# Mutations in a minibinder against a Klosneuvirinae glucosamine-phosphate N-acetyltransferase

The target was glucosamine-phosphate N-acetyltransferase from Klosneuvirinae, possibly a single domain of it.

Target sequence: MSVYTVSELQKSDYYHGFLQLLEQLTTVCANEITYQAFSDQFDKFKSKVFVVKENGQVIGTAALLVEEKFIHKLASVGHIEDVVVSQEYRDKGIGKLLINHCVEYAKNNGCYKVILNCAEKNIEFYKKCGFTNKNVEMSIYLH

Starting binder, 79 residues: MTLEELKKELKKVKIKYEINPKRLEFLAPAIEQLEKEGADPELIDELKKNYENVKKKIRRLAKEIETLEAQVAAAEAAQ

The predicted pose of the binder on its target:
Amino acid sequence: MSVYTVSELQKSDYYHGFLQLLEQLTTVCANEITYQAFSDQFDKFKSKVFVVKENGQVIGTAALLVEEKFIHKLASVGHIEDVVVSQEYRDKGIGKLLINHCVEYAKNNGCYKVILNCAEKNIEFYKKCGFTNKNVEMSIYLH
Amino acid sequence: MTLEELKKELKKVKIKYEINPKRLEFLAPAIEQLEKEGADPELIDELKKNYENVKKKIRRLAKEIETLEAQVAAAEAAQ
């Protein structure tokens, strides 16, 4: 029986396949990112990045940004981004584990809600994690 | 297993076989660079162990693909 635990991203996870995992989600060009470039970005990062590892490899990740606000009596909003579970480890509950961790972290850090955007195919997954469908994402690409 | 179940399993194993070589492509030059820099020997040893484990996994997956392909061929011939 496999027991998965969530931890925070470390700089050494550059060597544990973190950027390569993100390539399963979108464009990263991981082979062009040096350790120093990764380390510099890590030091600037405002989000918490959570990972699940097995046998020295990052197999799942999710990012959580806590956005401070003046509204709602100075409460915060949690934003979940960049959720990916390795294709190799699907259907093992890792996605739900990561999302639940993000929600719990947000609760403990002054958030009155947690929001995210997802593709239609993932709506049922997030409903099982306790989310409800509220709004649509609007975007403008600046390139 | 039915033919359809065999094909589904074969597809799943092929995905695993495609993912794991990319890790070797990253690790080999990373280990070499860390050795040149005289980096933390514990990190280097961990990464070398990871490299060997990924190689073993790729060999197992290749054998599993070979076996599943034979089973699919046999099931198709029996139609």

The site included a helical patch around target Y15, H16 and Q20, the strand residue Q57, and a loop carrying Q87 and E88. The binder met it with two helices. All structures and binding outcomes here were predictions, with no laboratory measurement behind them.

Each mutant was made from, and compared with, the reference, meaning the best design up to that point. Residues below belong to the binder unless marked as the target's.

## R23L/F26P/L43I

On helix 1, R23 lay against target Q57 and F26 against target Y14, Y15 and Q20, while L43 on helix 2 touched target Y15. Predicted affinity fell. L23 kept its contact, but P26 reached only target Q20 and I43 had no lasting partner. Lost packing around the tyrosines, or proline straining the helix, could have been responsible.

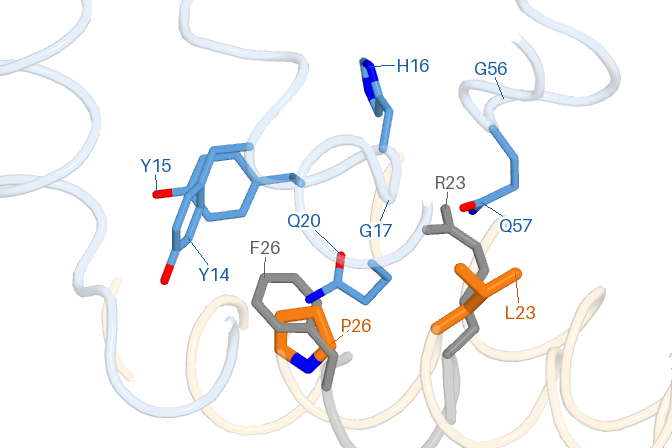
R23L and F26P near target Y14, Y15, Q20 and Q57, with old side chains in gray, new ones in orange and target residues in blue. Throughout, dashed lines are the polar contacts of just the one model drawn; the text counts only contacts that most of the models share.

## F26V

This mutant changed only F26, the ring spanning target Y14, Y15 and Q20. It came out behind in the prediction. Valine retained just target Q20, which suggested that a larger side chain was needed to reach the tyrosines.

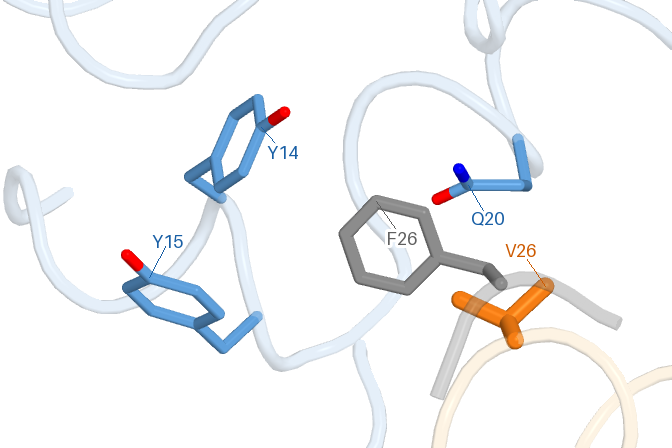
F26V beside target Y14, Y15 and Q20.

## K57E

K57 on helix 2 formed a salt bridge with target E88. Reversing its charge was expected to reduce affinity. E57 found no stable partner, and F26 lost target Q20. The likely cause was the exchange of an attractive charge pair for two acids that repel.

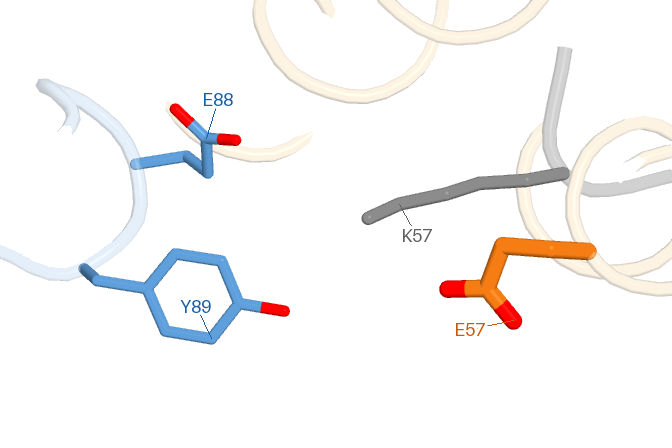
K57E with target E88 and Y89.

## K7Q

K7 on helix 1 had no persistent contact with the target. Predicted affinity stayed level with glutamine, and the mutation was not kept. Q7 made no lasting contact either, as suited a position outside the interface.

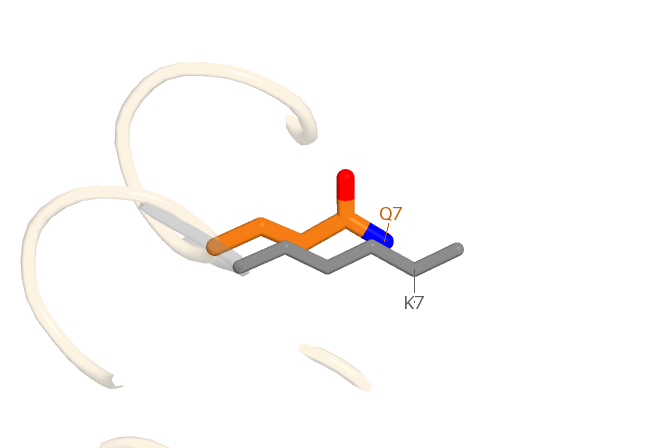
K7Q, with no target residue near enough to be drawn.

## A30F

The methyl group of A30 on helix 1 rested on target Y15. With phenylalanine there, predicted affinity fell sharply. The binder could no longer be placed reliably on the target, so the new contacts were unknown. The ring probably did not fit the space alanine had occupied.

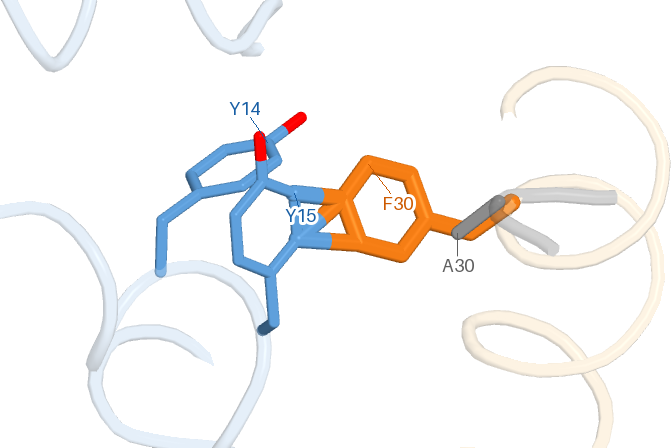
A30F next to target Y14 and Y15.

## I19D/N20K/R23L

Along helix 1, I19 touched target Q87, N20 hydrogen-bonded to target E88, and R23 met target Q57. The mutant came out about even in the prediction, leaving the reference unchanged. D19 hydrogen-bonded to target Q24, K20 formed a salt bridge with target E88, and L23 lay against target Q20. F26 traded target Y15 for target A30. Gains and losses may have cancelled.

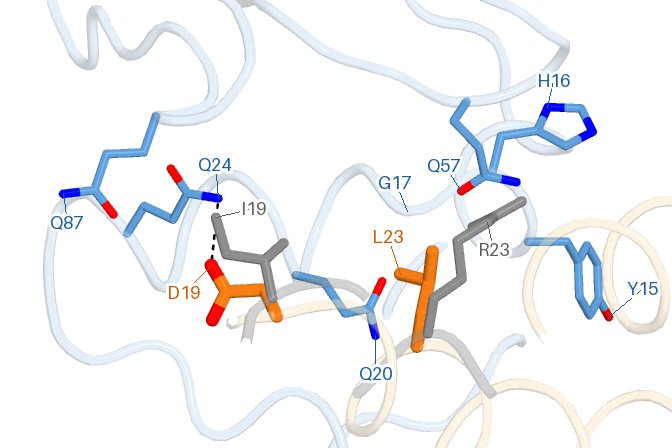
R23L and I19D among target Q20, Q24, Q57 and Q87.

## R23F

Here R23, which leaned on target Q57, was the only residue replaced. Predicted affinity rose, and R23F became the reference. The ring kept target Q57 and added target H16 and G17. Glycine leaves its backbone exposed, and a flat ring plausibly covered that surface better than a flexible arginine.

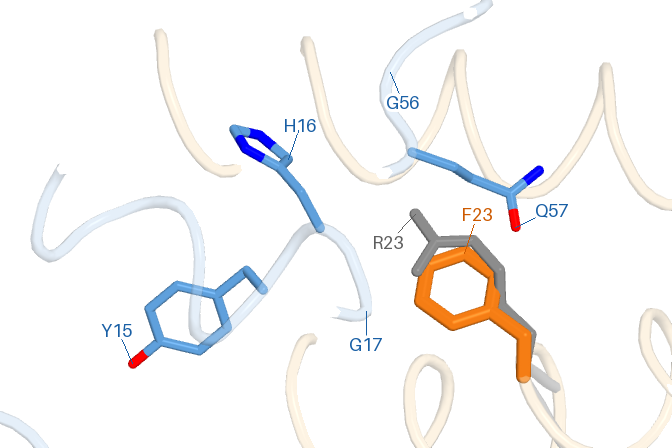
R23F with target H16, G17 and Q57.

## L61Y

L61 on helix 2 made no sustained contact with the target. Tyrosine came out ahead in the prediction and joined R23F in the reference. Y61 both lay against target E88 and hydrogen-bonded to it, apparently thanks to its longer reach and hydroxyl. K57 also gained packing against target E88 and a hydrogen bond to target Q57.

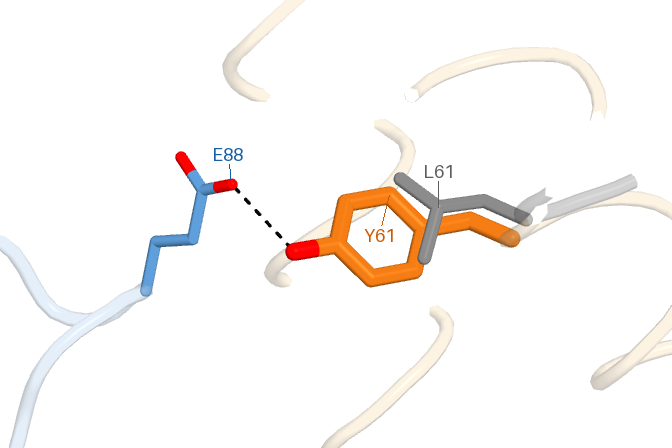
L61Y beside target E88.

## K16V/F23M/Y61F

K16 on helix 1 touched target E88, Y61 hydrogen-bonded to the same residue, and F23 covered target H16, G17 and Q57. The combination was expected to reduce affinity greatly. V16 touched target Q87 and E88, and M23 shifted to target G17 and Q20. F61 still met target E88, but without a hydrogen bond. The bonds from N20 to target E88 and from K57 to target Q57 also disappeared. This thinner polar network probably mattered, although no single mutation could be blamed.

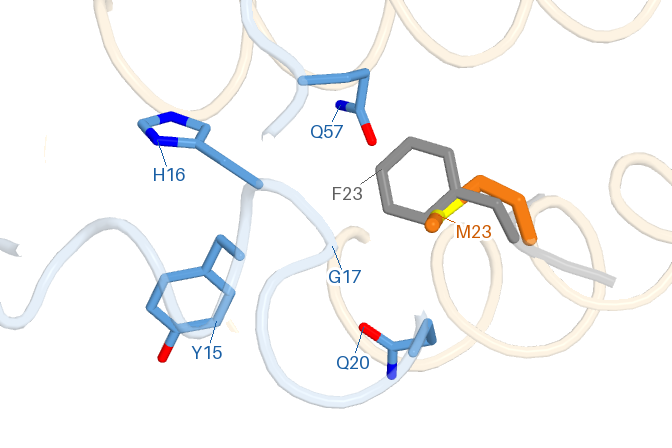
F23M near target H16, G17, Q20 and Q57.

## P21V/E25A/N53I

Neither P21 and E25 on helix 1 nor N53 on helix 2 consistently touched the target. Together the mutations were expected to enhance affinity, and all three entered the reference. V21 and A25 remained out of contact, while I53 settled against target N55. N50 gained target G56, though K57 lost its packing against target E88. The wider interface may have helped, as may removing a proline from a helix, but the effects were not separated.

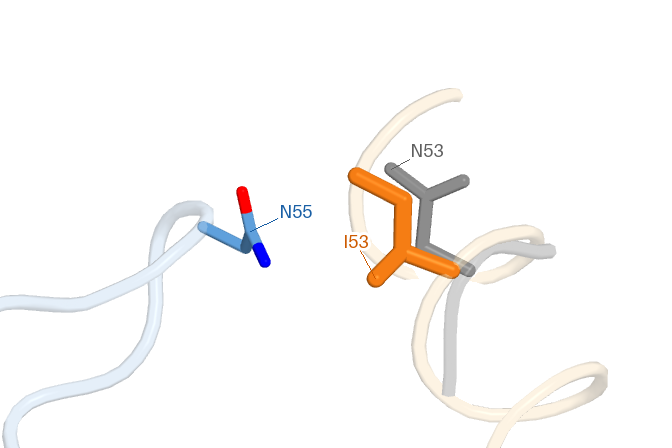
N53I beside target N55.

## F23I/E46Q/Y61R

F23 sat on target H16, G17 and Q57, E46 on helix 2 hydrogen-bonded to target H16, and Y61 engaged target E88. In the prediction, this mutant finished behind the reference. I23 only grazed target Q57, whereas Q46 kept its hydrogen bond and R61 formed a salt bridge with target E88. N50 gained a hydrogen bond to the backbone of target G56, and K57 lost its bond to target Q57. Losing the ring at 23 was a plausible cause, though not an isolated one.

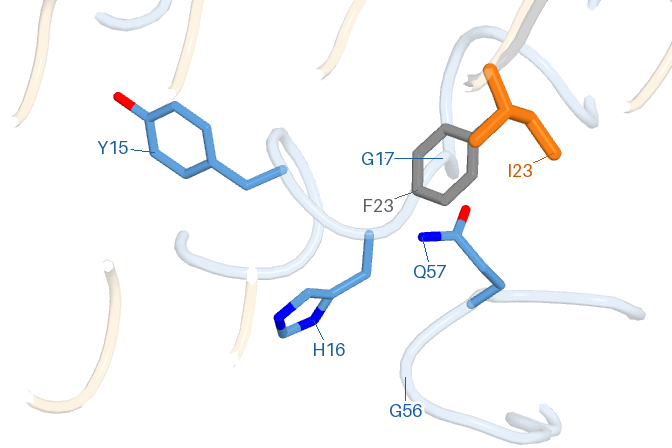
F23I with target H16, G17 and Q57.

## I53V

I53 rested against target N55. Shortening it to valine left predicted affinity about the same, so isoleucine stayed. V53 held the same contact, suggesting that the extra carbon added little.

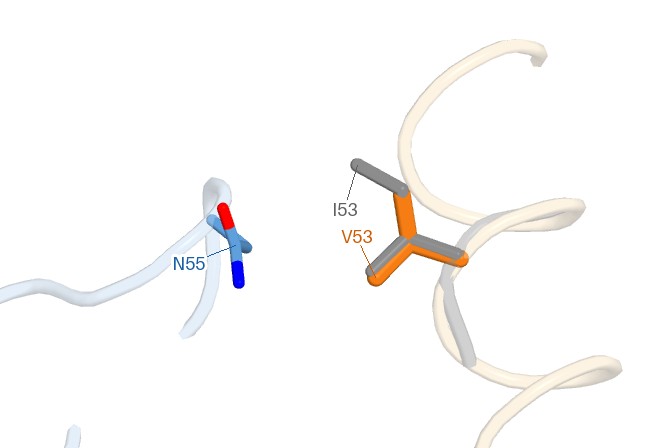
I53V next to target N55.

## N20Y

N20 donated a hydrogen bond to target E88. The tyrosine mutant came out far behind in the prediction. Y20 kept that bond and added packing there, and V54 gained target Q57. However, I15 and I19 both lost target Q87, and F26 lost target Y15. The bulky ring seemed to have shifted helix 1 at the expense of contacts along its length.

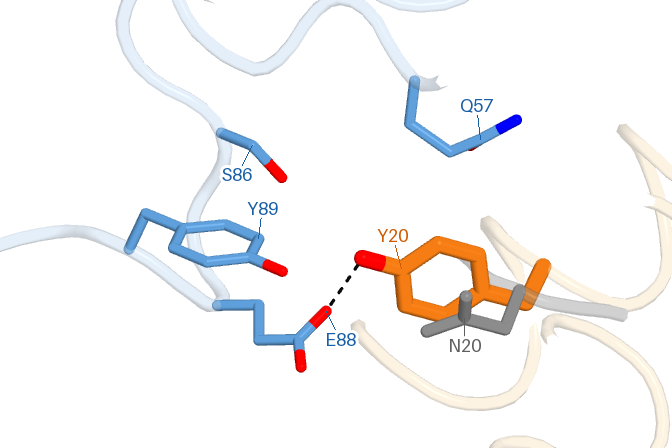
N20Y among target Q57, S86, E88 and Y89.

## K22D

In the reference, K22 on helix 1 formed a salt bridge with target E23. Predicted affinity hardly moved with aspartate, and lysine was retained. D22 had no regular partner. The lost bridge may have been exposed to water, where charge pairs often contribute little.

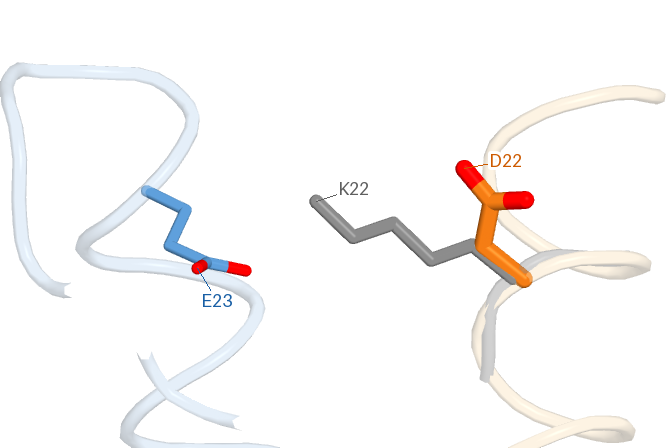
K22D with target E23.

## K16R

K16 lay alongside target E88. Arginine drew level in the prediction and was not adopted. R16 made the same contact, consistent with one long, positive side chain standing in for another.

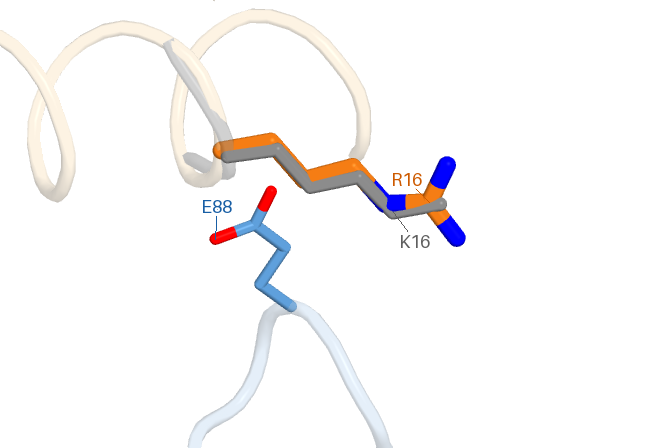
K16R beside target E88.

## L27H/L34N/L47I

These leucines surrounded target Y15: L27 brushed it, while L34 on helix 1 and L47 on helix 2 pressed against it. A large fall in predicted affinity followed their replacement. H27 met target Y15 and hydrogen-bonded to the backbone of target G17, I47 kept its contact, and V54 gained target Q57. Yet N34 only skimmed target Y15, and F26 lost it. Polar groups probably disrupted the hydrophobic cluster, although each mutation's share was unknown.

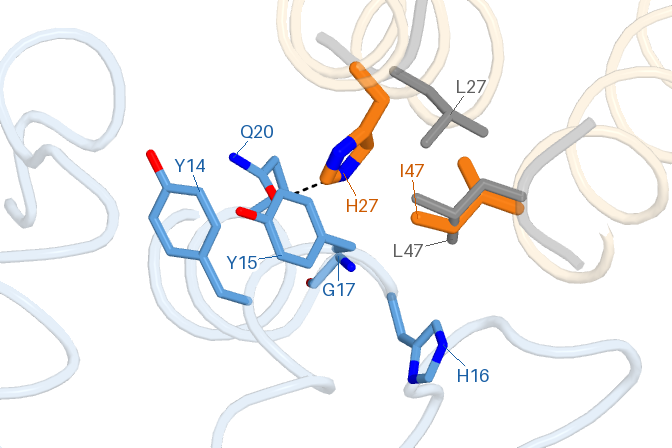
L27H and L47I near target Y14, Y15, H16, G17 and Q20.

## The final design and what the predictions favored

The best design carried P21V/R23F/E25A/N53I/L61Y. It came out far ahead of the start in the prediction, with a confidently modelled interface.

Final sequence: MTLEELKKELKKVKIKYEINVKFLAFLAPAIEQLEKEGADPELIDELKKNYEIVKKKIRRYAKEIETLEAQVAAAEAAQ

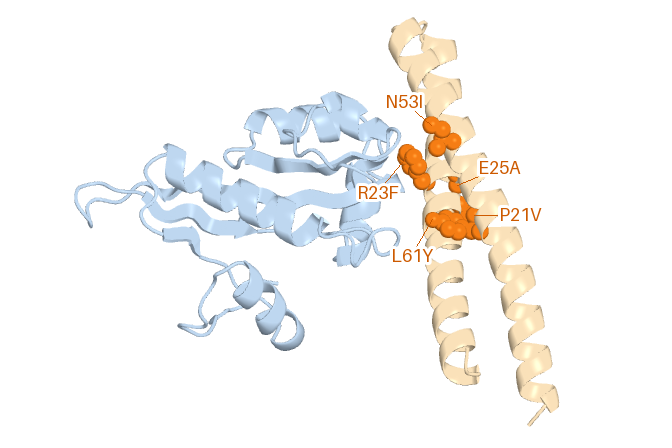
The whole final complex, with the target in pale blue, the binder in pale orange and side chains that differ from the start as orange spheres.

Around target Y15, the predictions favored a hydrophobic cluster of F26, A30, L34, L43 and L47, with a large ring at 26 and a small side chain at 30. Over target H16, G17 and Q57 they favored phenylalanine at 23, although aliphatic alternatives were tried only alongside other mutations. Next to target N55, either isoleucine or valine served at 53.

At target E88, the preferred partners were a compact hydrogen-bond donor at 20, a positive charge at 57 and tyrosine at 61, with I15 and I19 resting on neighboring target Q87. Positions 7, 16 and 22 tolerated the single mutations tried.

The predictions argued against aromatic bulk at 20 or 30, a small residue at 26 and an acid at 57. Less certainly, they also disfavored polar replacements for the leucines around target Y15.